# A helical minibinder against a CHRD domain-containing protein

The target is a CHRD domain-containing protein from Bacteroidota, and the sequence shown may be just one domain of it.

Target sequence: MKNFLTSLTLLALIVMFANGCKKDEEPSNIFSFQGKSYAITEAYVTKIILTNSETNAELDMYQFEFLHVKGSDTAALLLAVVDQNTNELGGDYAGRSISSSDSRGLFPFLFFAASGIALPDQSAYLTGPGGLVTINKKEANYTINISGIPAGTYDQDWNFAEKGKIKGYYKGQIMMDVKDLRQQGSVNPSRLYLYMNPSKRNLR

Starting design: MEELIRSPDSAYEEVLEKALGFVRRIARENGDDDDDVEELMKFLKILLKVSFEIFKKRLKKRAKREKEA

Computed backbone of the complex, before any changes:
């Protein structure tokens, strides 16, 4: 009888420790590309304030930087998302143009040089058209889902060669920095997306 | 002298020049006004430079830690 109670107590302790040690049901903070995953050890966001040249209203670009630093093993993911006039970062950002009826978008083409992934083997890839970034923000607490963002290379005629798709997840605090560029000029986000999206251009 | 061609700054400048040149060409092929295109290109250069400087600062900081570890 005592041996039975002792065994149940030990089993309960083991279950408690196992449950306290592991969260396999919760996503880990990672980004992945080409079948490899990189733990996100640092995350940053910079709000870049712009002027929409069509409306003269504020246009916010949020540049996210997700770093993987593990000894000498370093990788980085840089993503830019744009919000028109909602003054709210939370929402869905799809890889398409921004319009007056769609206040949010993912700007892979505008920021090809800034949107991409750098891998530990010194490879670097630019983002291509498509994908989705979903952001939930409560104060400085973020939940960010990254799905299906094409990444690859552009040839001399700017044909995109997809090398894989980026996906990722981050949940945690990110402190926001701010850069105000409204005195530097203005930008038409719909026109820029049109120029940088080959499938949407009327090129002849 | 050739060692500088492989730096992150050199790679960024190459991508920047290609992207800006491509956008200019496409805008002109679509018949956009030359003054509007030049204004856009000026602003794009500033915006991309800011974005790259932020990203480069992060990478340089990590490379320094890697070297010291």
């Amino acid at each position: 009888m005592k041996n039975f109670l002792t065994s149940l107590t030990l089993l309960a302790l083991i279950v408690m420790f196992a449950n306290g040690c592991k969260k396999d049901e919760e996503p880990s903070n990672i980004f992945s590309f080409q079948g490899k995953s990189y733990a996100i050890t640092e995350a940053y966001v910079t709000k870049i304030i712009l002027t929409n040249s069509e409306t003269n209203a504020e246009l916010d670009m949020y540049q996210f930087e997700f770093l993987h630093v593990k000894g000498s093993d370093t990788a980085a993911l840089l993503l830019a998302v744009v919000d028109q006039n909602t003054n709210e970062l939370g929402g869905d950002y799809a890889g398409r143009s921004i319009s007056s009826s769609d206040s949010r978008g993912l700007f892979p083409f505008l920021f090809f040089a800034a949107s991409g992934i750098a891998l530990p083997d010194q490879s670097a890839y630019l983002t291509g058209p498509g994908g989705l970034v979903t952001i939930n923000k409560k104060e400085a607490n973020y939940t960010i889902n990254i799905s299906g963002i094409p990444a690859g290379t552009y040839d001399q005629d700017w044909n995109f060669a997809e090398k894989g798709k980026i996906k990722g997840y981050y949940k945690g605090q990110i402190m926001m920095d701010v850069k105000d560029l409204r005195q530097q000029g203005s930008v038409n986000p719909s026109r820029l997306y049109l120029y940088m999206n080959p499938s949407k251009r009327n090129l002849r | 002298m050739e060692e500088l061609i492989r730096s992150p700054d050199s790679a960024y400048e190459e991508v920047l020049e290609k992207a800006l040149g491509f956008v200019r060409r496409i805008a002109r092929e679509n018949g956009d006004d030359d003054d509007d295109v030049e204004e856009l290109m000026k602003f794009l250069k500033i915006l991309l430079k800011v974005s790259f400087e932020i990203f480069k600062k992060r990478l340089k900081k990590r490379a320094k830690r890697e070297k010291e570890a």

The starting design is a 69-residue minibinder with an N-terminal loop and two helices, and the model cannot place it on the target with confidence. All structures and effects on binding here are computed, judged from how a structure prediction model rates the interface, and none is measured. Each step mutates the template, meaning the best design so far, and is compared with it. Mutations always refer to the binder.

## The two helices and the N-terminal loop

Step 1 makes L48W in helix 2, which is predicted to be beneficial. The design now has a defined pose, with Trp48 lying against the target's Phe109, Leu110, Phe112 and Ala113. The broad indole ring plausibly covers this hydrophobic loop better than leucine can, giving the helix an anchor. This design becomes the template.

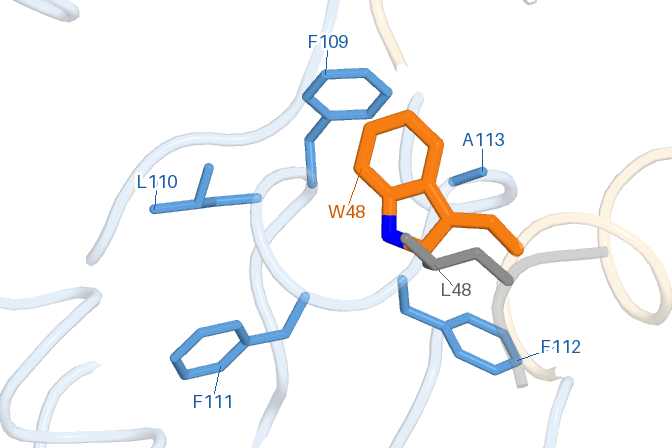
L48W beside target Phe109, Leu110, Phe112 and Ala113, with the old side chain in gray, the new one in orange and target residues in blue. Each close-up shows one of several predicted models, with close polar atoms joined by dashes; a bond that most other predictions lack is treated as absent in the text.

Step 2 introduces V15A/L59M, and the result is expected to be a stronger binder. In helix 1, Val15 rests on the target's Phe109, whereas Ala15 meets its Leu126. In helix 2, Leu59 has no consistent partner, but the longer Met59 reaches target Leu67. Binder Lys18 and Leu44 also pick up target Trp158 and Leu192, respectively. The helices may be seating better, though neither mutation can be credited alone. Both are carried forward.

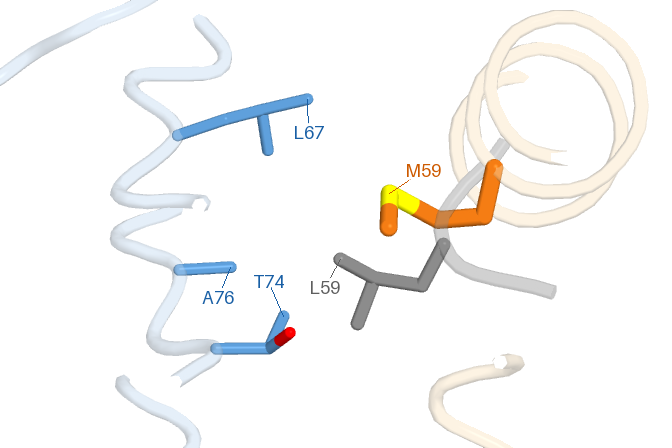
L59M with target Leu67, Thr74 and Ala76.

Step 3 tries S7F in the N-terminal loop, a change predicted to be neutral. Ser7 only grazes the target's Gln122, while Phe7 settles against its Thr74, Ala76 and Ala118. Binder Phe55 loses target Leu67, however, which may offset the new packing. The template is unchanged.

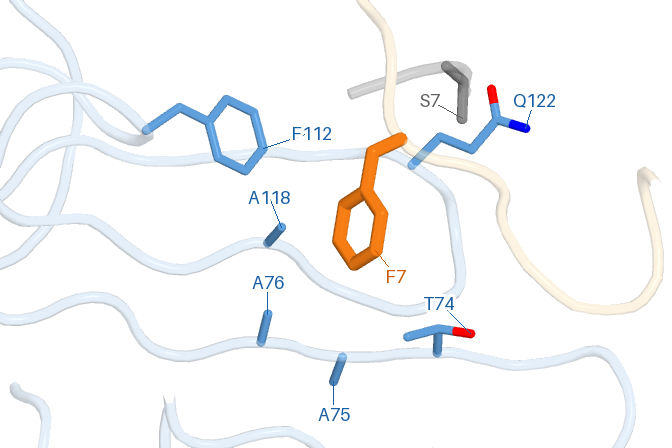
S7F with target Thr74, Ala76, Ala118 and Gln122.

Step 4 combines S7F/F22K and gives what is expected to be a stronger binder. Phe7 again finds target Ala118. In helix 1, Phe22 lies among the target's Asp157, Trp158 and Arg201; Lys22 keeps Trp158, reaches Met196 and Pro198, and hydrogen-bonds to the Met196 backbone. Binder Lys18 gains a hydrogen bond to the backbone of target Tyr154.

Lysine may suit this partly polar site because its carbon chain can lie along a ring while its amine finds a carbonyl. The neutral prediction for S7F alone points to F22K or to the combination. Both mutations enter the template.

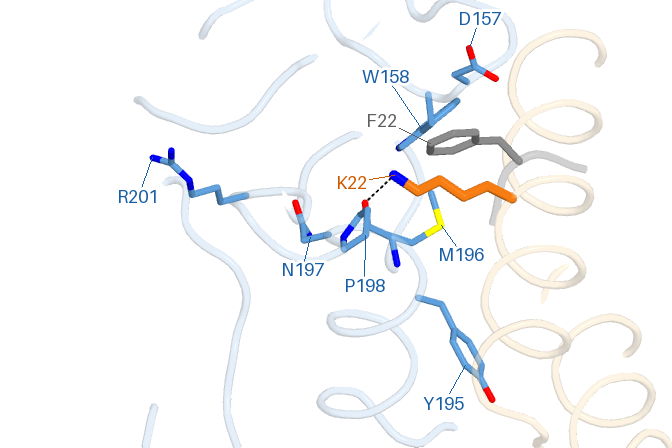
F22K with target Asp157, Trp158, Met196, Pro198 and Arg201.

## Aromatic side chains at binder positions 12 and 43

In step 5, Y12M/F43S is predicted to be deleterious. Tyr12 in helix 1 contacts the target's Ala114 and Leu126, but Met12 merely brushes its Ala124. Phe43 in helix 2 covers target Leu50 and the stretch from Gln184 to Val187, and Ser43 exchanges all of that for a hydrogen bond to the Ser186 backbone. Both positions give up packing, so this step cannot separate their effects. The pair is dropped.

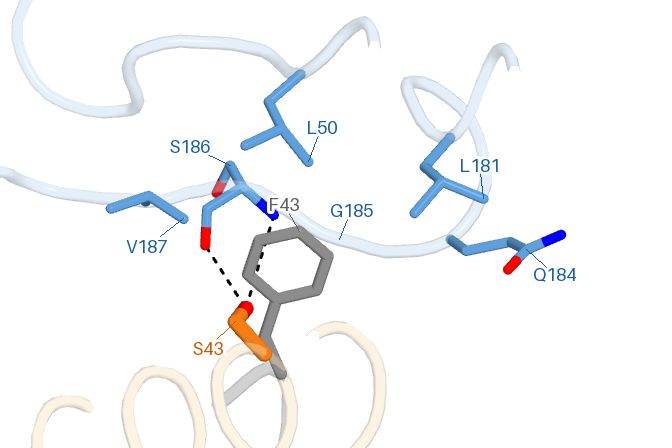
F43S, made alongside Y12M, with target Leu50 and Gln184 to Val187.

Step 6 makes F43S alone, and this too is expected to be a weaker binder. Ser43 forms the same hydrogen bond and leaves the same surface uncovered. Binder Leu16 and Ala19 gain target Phe112, but Lys18 loses target Tyr154 and Asp155. A small polar group appears to be a poor substitute for broad nonpolar coverage here, and Phe43 stays.

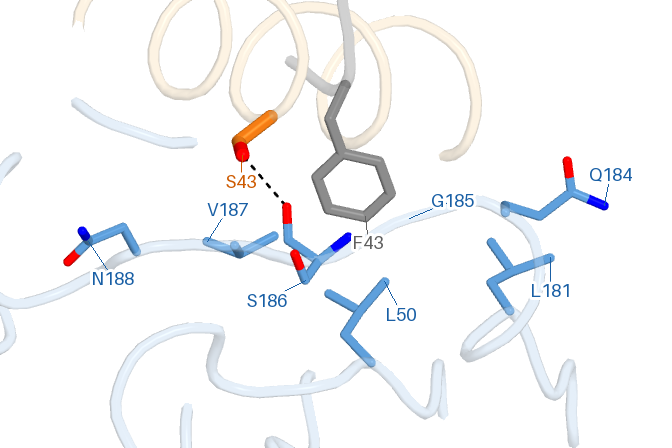
F43S with target Leu50, Gln184, Ser186 and Val187.

For step 7 the mutations are Y12F/E66Q, with a neutral predicted effect. Phe12 retains the target's Leu126 but not its Ala114. Near the end of helix 2, residue 66 only skims target Val69, whether it is glutamate or glutamine. Neither the tyrosine hydroxyl nor the negative charge seems essential, and the template stands.

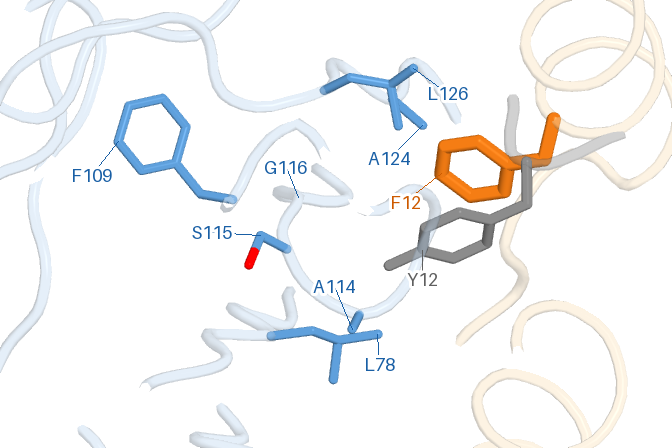
Y12F with target Ala114, Ala124 and Leu126.

## Helix 2 along the target's strands

Step 8, R58H, is predicted to be strongly deleterious. Arg58 lies against the target's Tyr44 and forms salt bridges with its Glu65 and Asp177. His58 keeps Tyr44 and hydrogen-bonds to Glu65, but both salt bridges go and the binder shifts on the target. Histidine is shorter and mostly uncharged, so it probably cannot satisfy this acidic pair. Arg58 is retained.

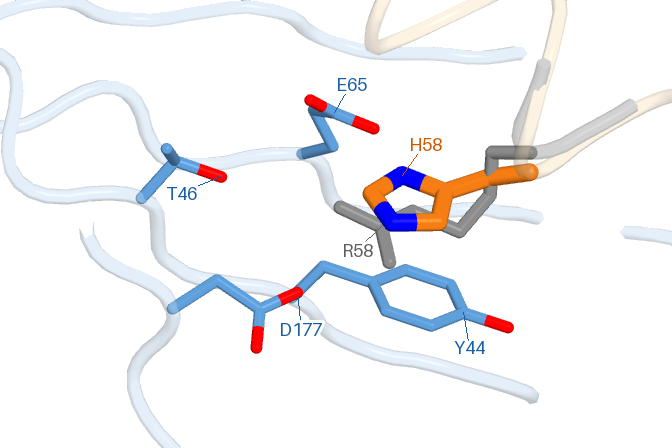
R58H with target Tyr44, Glu65 and Asp177.

Step 9 makes R62I, one turn further along, and the design is expected to be a stronger binder. Arg62 touches the target's Val69 and forms a salt bridge with its Glu42; Ile62 keeps only Val69. Elsewhere, binder Arg6, Trp48 and Glu66 gain target Gln122, Phe111 and Val69, respectively, while Tyr12 loses its packing.

A compact hydrophobic side chain may match valine better, and a salt bridge near the rim may be worth little in competition with water. The contacts alone do not settle the reason. R62I joins the template.

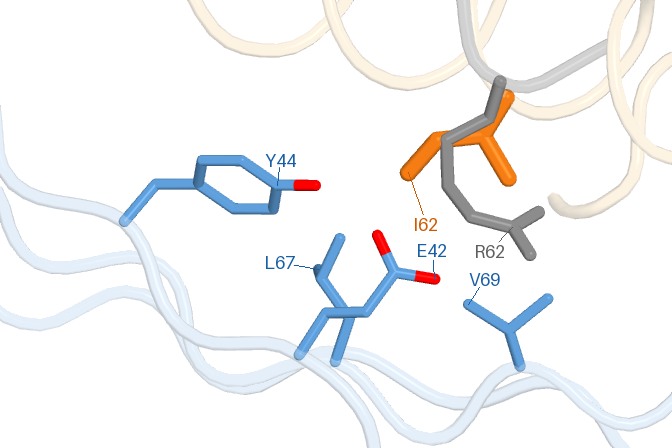
R62I with target Glu42, Tyr44, Leu67 and Val69.

Step 10 brings in L40Y/L47F, predicted to be deleterious. Leu40 sits against the target's Leu192 and Tyr195, and Tyr40 adds Arg191, Met196 and a hydrogen bond to the Leu192 backbone. Leu47 fits among target Leu50, Met61 and Phe107, whereas Phe47 trades Leu50 for Leu110. The binder moves, and its N-terminal loop loses contacts. The extra bulk may push helix 2 out of position despite the local gains, though either ring could be responsible. Both leucines stay.

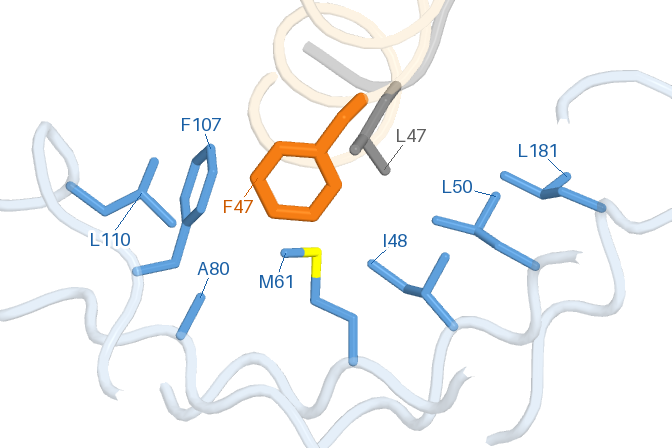
L47F with target Leu50, Met61, Phe107 and Leu110.

## Helix 1 around target Trp158 and Tyr195

The prediction for step 11, N30F, is neutral. Asn30 sits just within reach of the target's Leu194, Tyr195 and Arg201, while Phe30 makes fuller contact with its Arg191, Leu194, Tyr195 and Leu203. Binder Val50 loses target Lys179, but the contacts do not clearly explain why the added packing brings no benefit. The mutation is not kept.

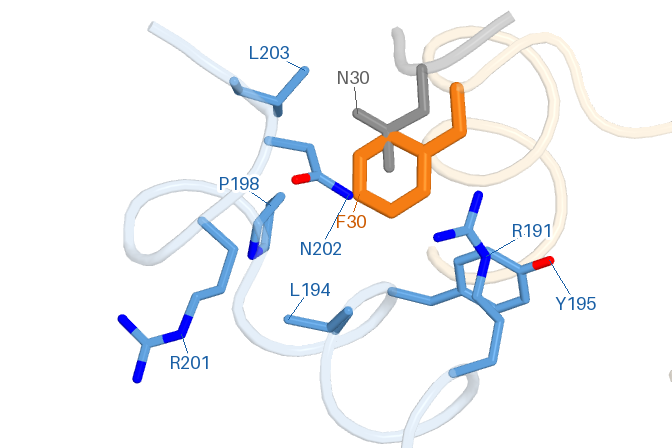
N30F with target Arg191, Leu194, Tyr195 and Leu203.

With K18W/E29D, step 12 yields what is expected to be a much weaker binder. Lys18 runs along the target's Asp155, Gln156 and Trp158 and hydrogen-bonds to the Tyr154 backbone. Trp18 keeps Gln156 and Trp158, with its hydrogen bond going to the Asp155 backbone instead. Glu29 has a salt bridge with target Arg201 that the shorter Asp29 does not make. Losing a positive charge beside an acidic loop and losing that bridge could both contribute. Neither mutation is adopted.

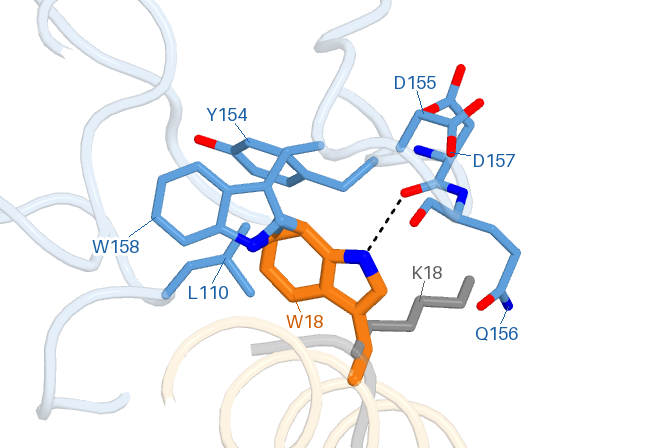
K18W with target Tyr154, Asp155, Gln156 and Trp158.

Step 13 substitutes A19M, which is predicted to be neutral. Ala19 touches the target's Trp158, and Met19 extends to its Met196 as well. Meanwhile, binder Arg25 loses a hydrogen bond to the backbone of target Asp157, and Trp48 loses target Phe111. There seems to be room for methionine, but no net gain, so the template keeps alanine.

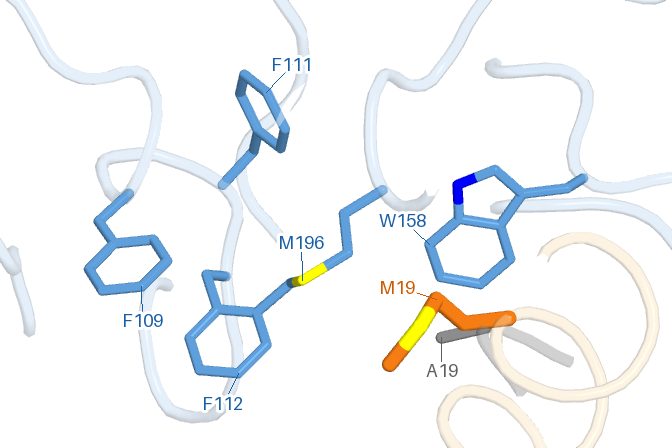
A19M with target Phe111, Trp158 and Met196.

## The central strands and the margins of the interface

In step 14, F55L is expected to make a weaker binder. Phe55 in helix 2 spans the target's Ala76 and Leu78, while Leu55 reaches only Leu78. The flat ring probably fills the space above the small alanine better than leucine does. Phe55 remains.

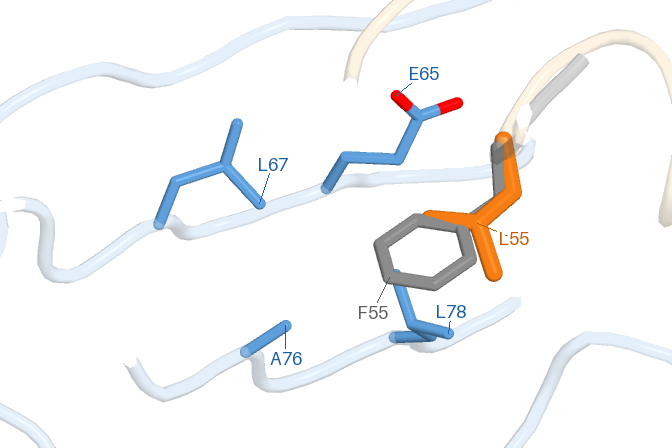
F55L with target Glu65, Leu67, Ala76 and Leu78.

Step 15 pairs V37W/R58Y in helix 2 and is predicted to be severely deleterious. In the template, Val37 lightly touches the target's Tyr195, and Arg58 contacts its Tyr44 and forms a salt bridge with its Glu65. The mutant cannot be placed reliably, so there are no new contacts to read. Removing the positive charge fits the result of R58H, although the bulky Trp37 may also interfere. The pair is discarded.

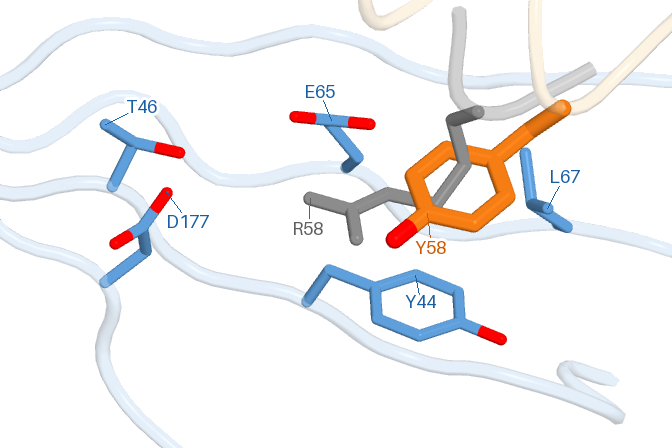
R58Y with target Tyr44, Glu65 and Asp177.

Step 16 tests L4Y/E29D, and the design is expected to be a weaker binder. Leu4 in the N-terminal loop rests on the target's Thr74, whereas Tyr4 only brushes its Gly71 and Thr74. Binder residues 5 to 7 each lose a contact, and Asp29 again fails to reach target Arg201. Both designs carrying E29D are predicted to suffer, which casts suspicion on the shortened side chain without isolating it. The template is unchanged.

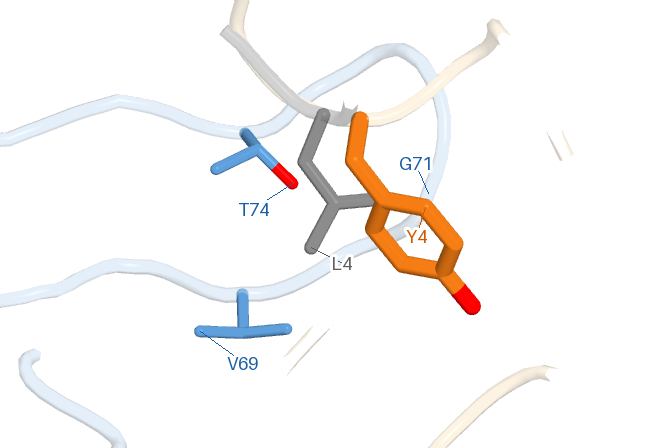
L4Y with target Val69, Gly71 and Thr74.

In step 17, A27L in helix 1 is predicted to be strongly deleterious. Ala27 sits against the target's Tyr195, but Leu27 loses that ring and just grazes target Arg191. Further along the helix, binder Lys18 loses target Tyr154, Asp155 and Gln156. Leucine likely holds the helix away from a surface that alanine lets it approach closely. Ala27 is kept.

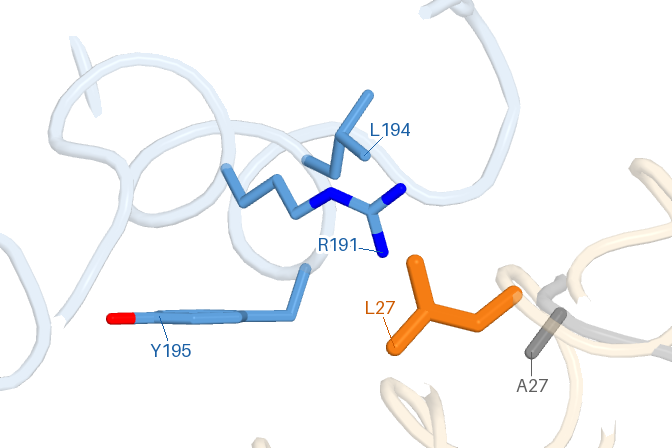
A27L with target Arg191, Leu194 and Tyr195.

Step 18 makes A15G/F43M, for a neutral predicted outcome. Ala15 is only loosely in touch with the target's Leu126 and Trp158, and Gly15 keeps just a slight contact with Trp158. Compared with Phe43, Met43 gives up target Leu50 and Ser186 but still covers Gln184, Gly185 and Val187. Set beside F43S, this suggests that the position needs nonpolar bulk more than a ring as such. The template stands.

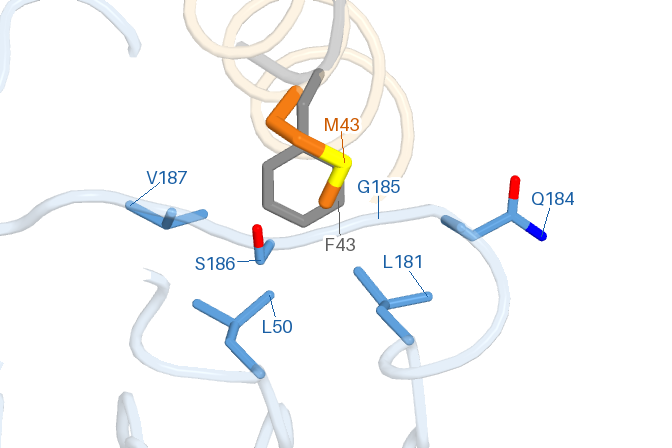
F43M with target Leu50, Gln184, Gly185 and Val187.

## The assembled interface

The best design is the one from step 9, carrying S7F/V15A/F22K/L48W/L59M/R62I. It has a confidently modelled interface and is expected to be a much stronger binder than the starting design.

Final design: MEELIRFPDSAYEEALEKALGKVRRIARENGDDDDDVEELMKFLKILWKVSFEIFKKRMKKIAKREKEA

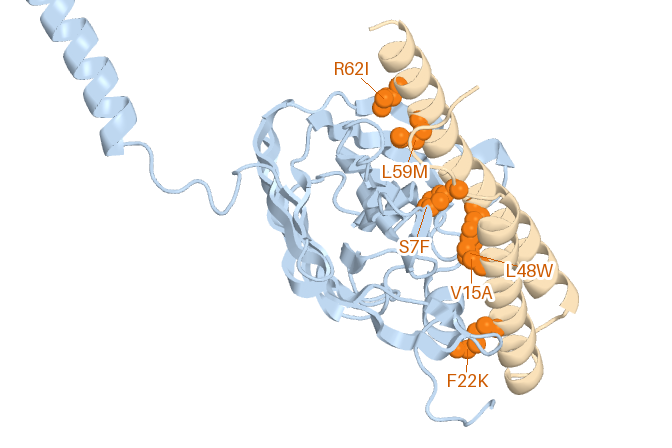
The whole final complex, with the target in pale blue, the binder in pale orange and side chains that differ from the start as orange spheres.

## What this target wants from a binder

Along helix 2, the predictions favor a run of hydrophobic side chains. Binder Trp48 serves the target's loop around Phe111, and Phe55 covers target Ala76 and Leu78. Position 43 needs a sizeable nonpolar group, phenylalanine or perhaps methionine, against target Gln184 to Val187. Met59 and Ile62 extend the run to target Leu67 and Val69. Within it, the predictions strongly favor arginine at 58, facing target Glu65.

Along helix 1, they favor alanine at 27 against the target's Tyr195 and lysines at 18 and 22 around its Trp158. Glutamate at 29 is long enough to reach target Arg201. The lysines and glutamate are less certain, since those positions change only in paired mutations. In the N-terminal loop, binder Leu4, Ile5 and Phe7 add modelled contacts around target Thr74 and Ala118.

The predictions argue against enlarging Ala27, shrinking Phe43 to serine or Phe55 to leucine, replacing Arg58, and putting rings at both 40 and 47. Extra packing at binder positions 19 and 30 brings no predicted gain, so a larger side chain is worth having only where the interface as a whole improves with it.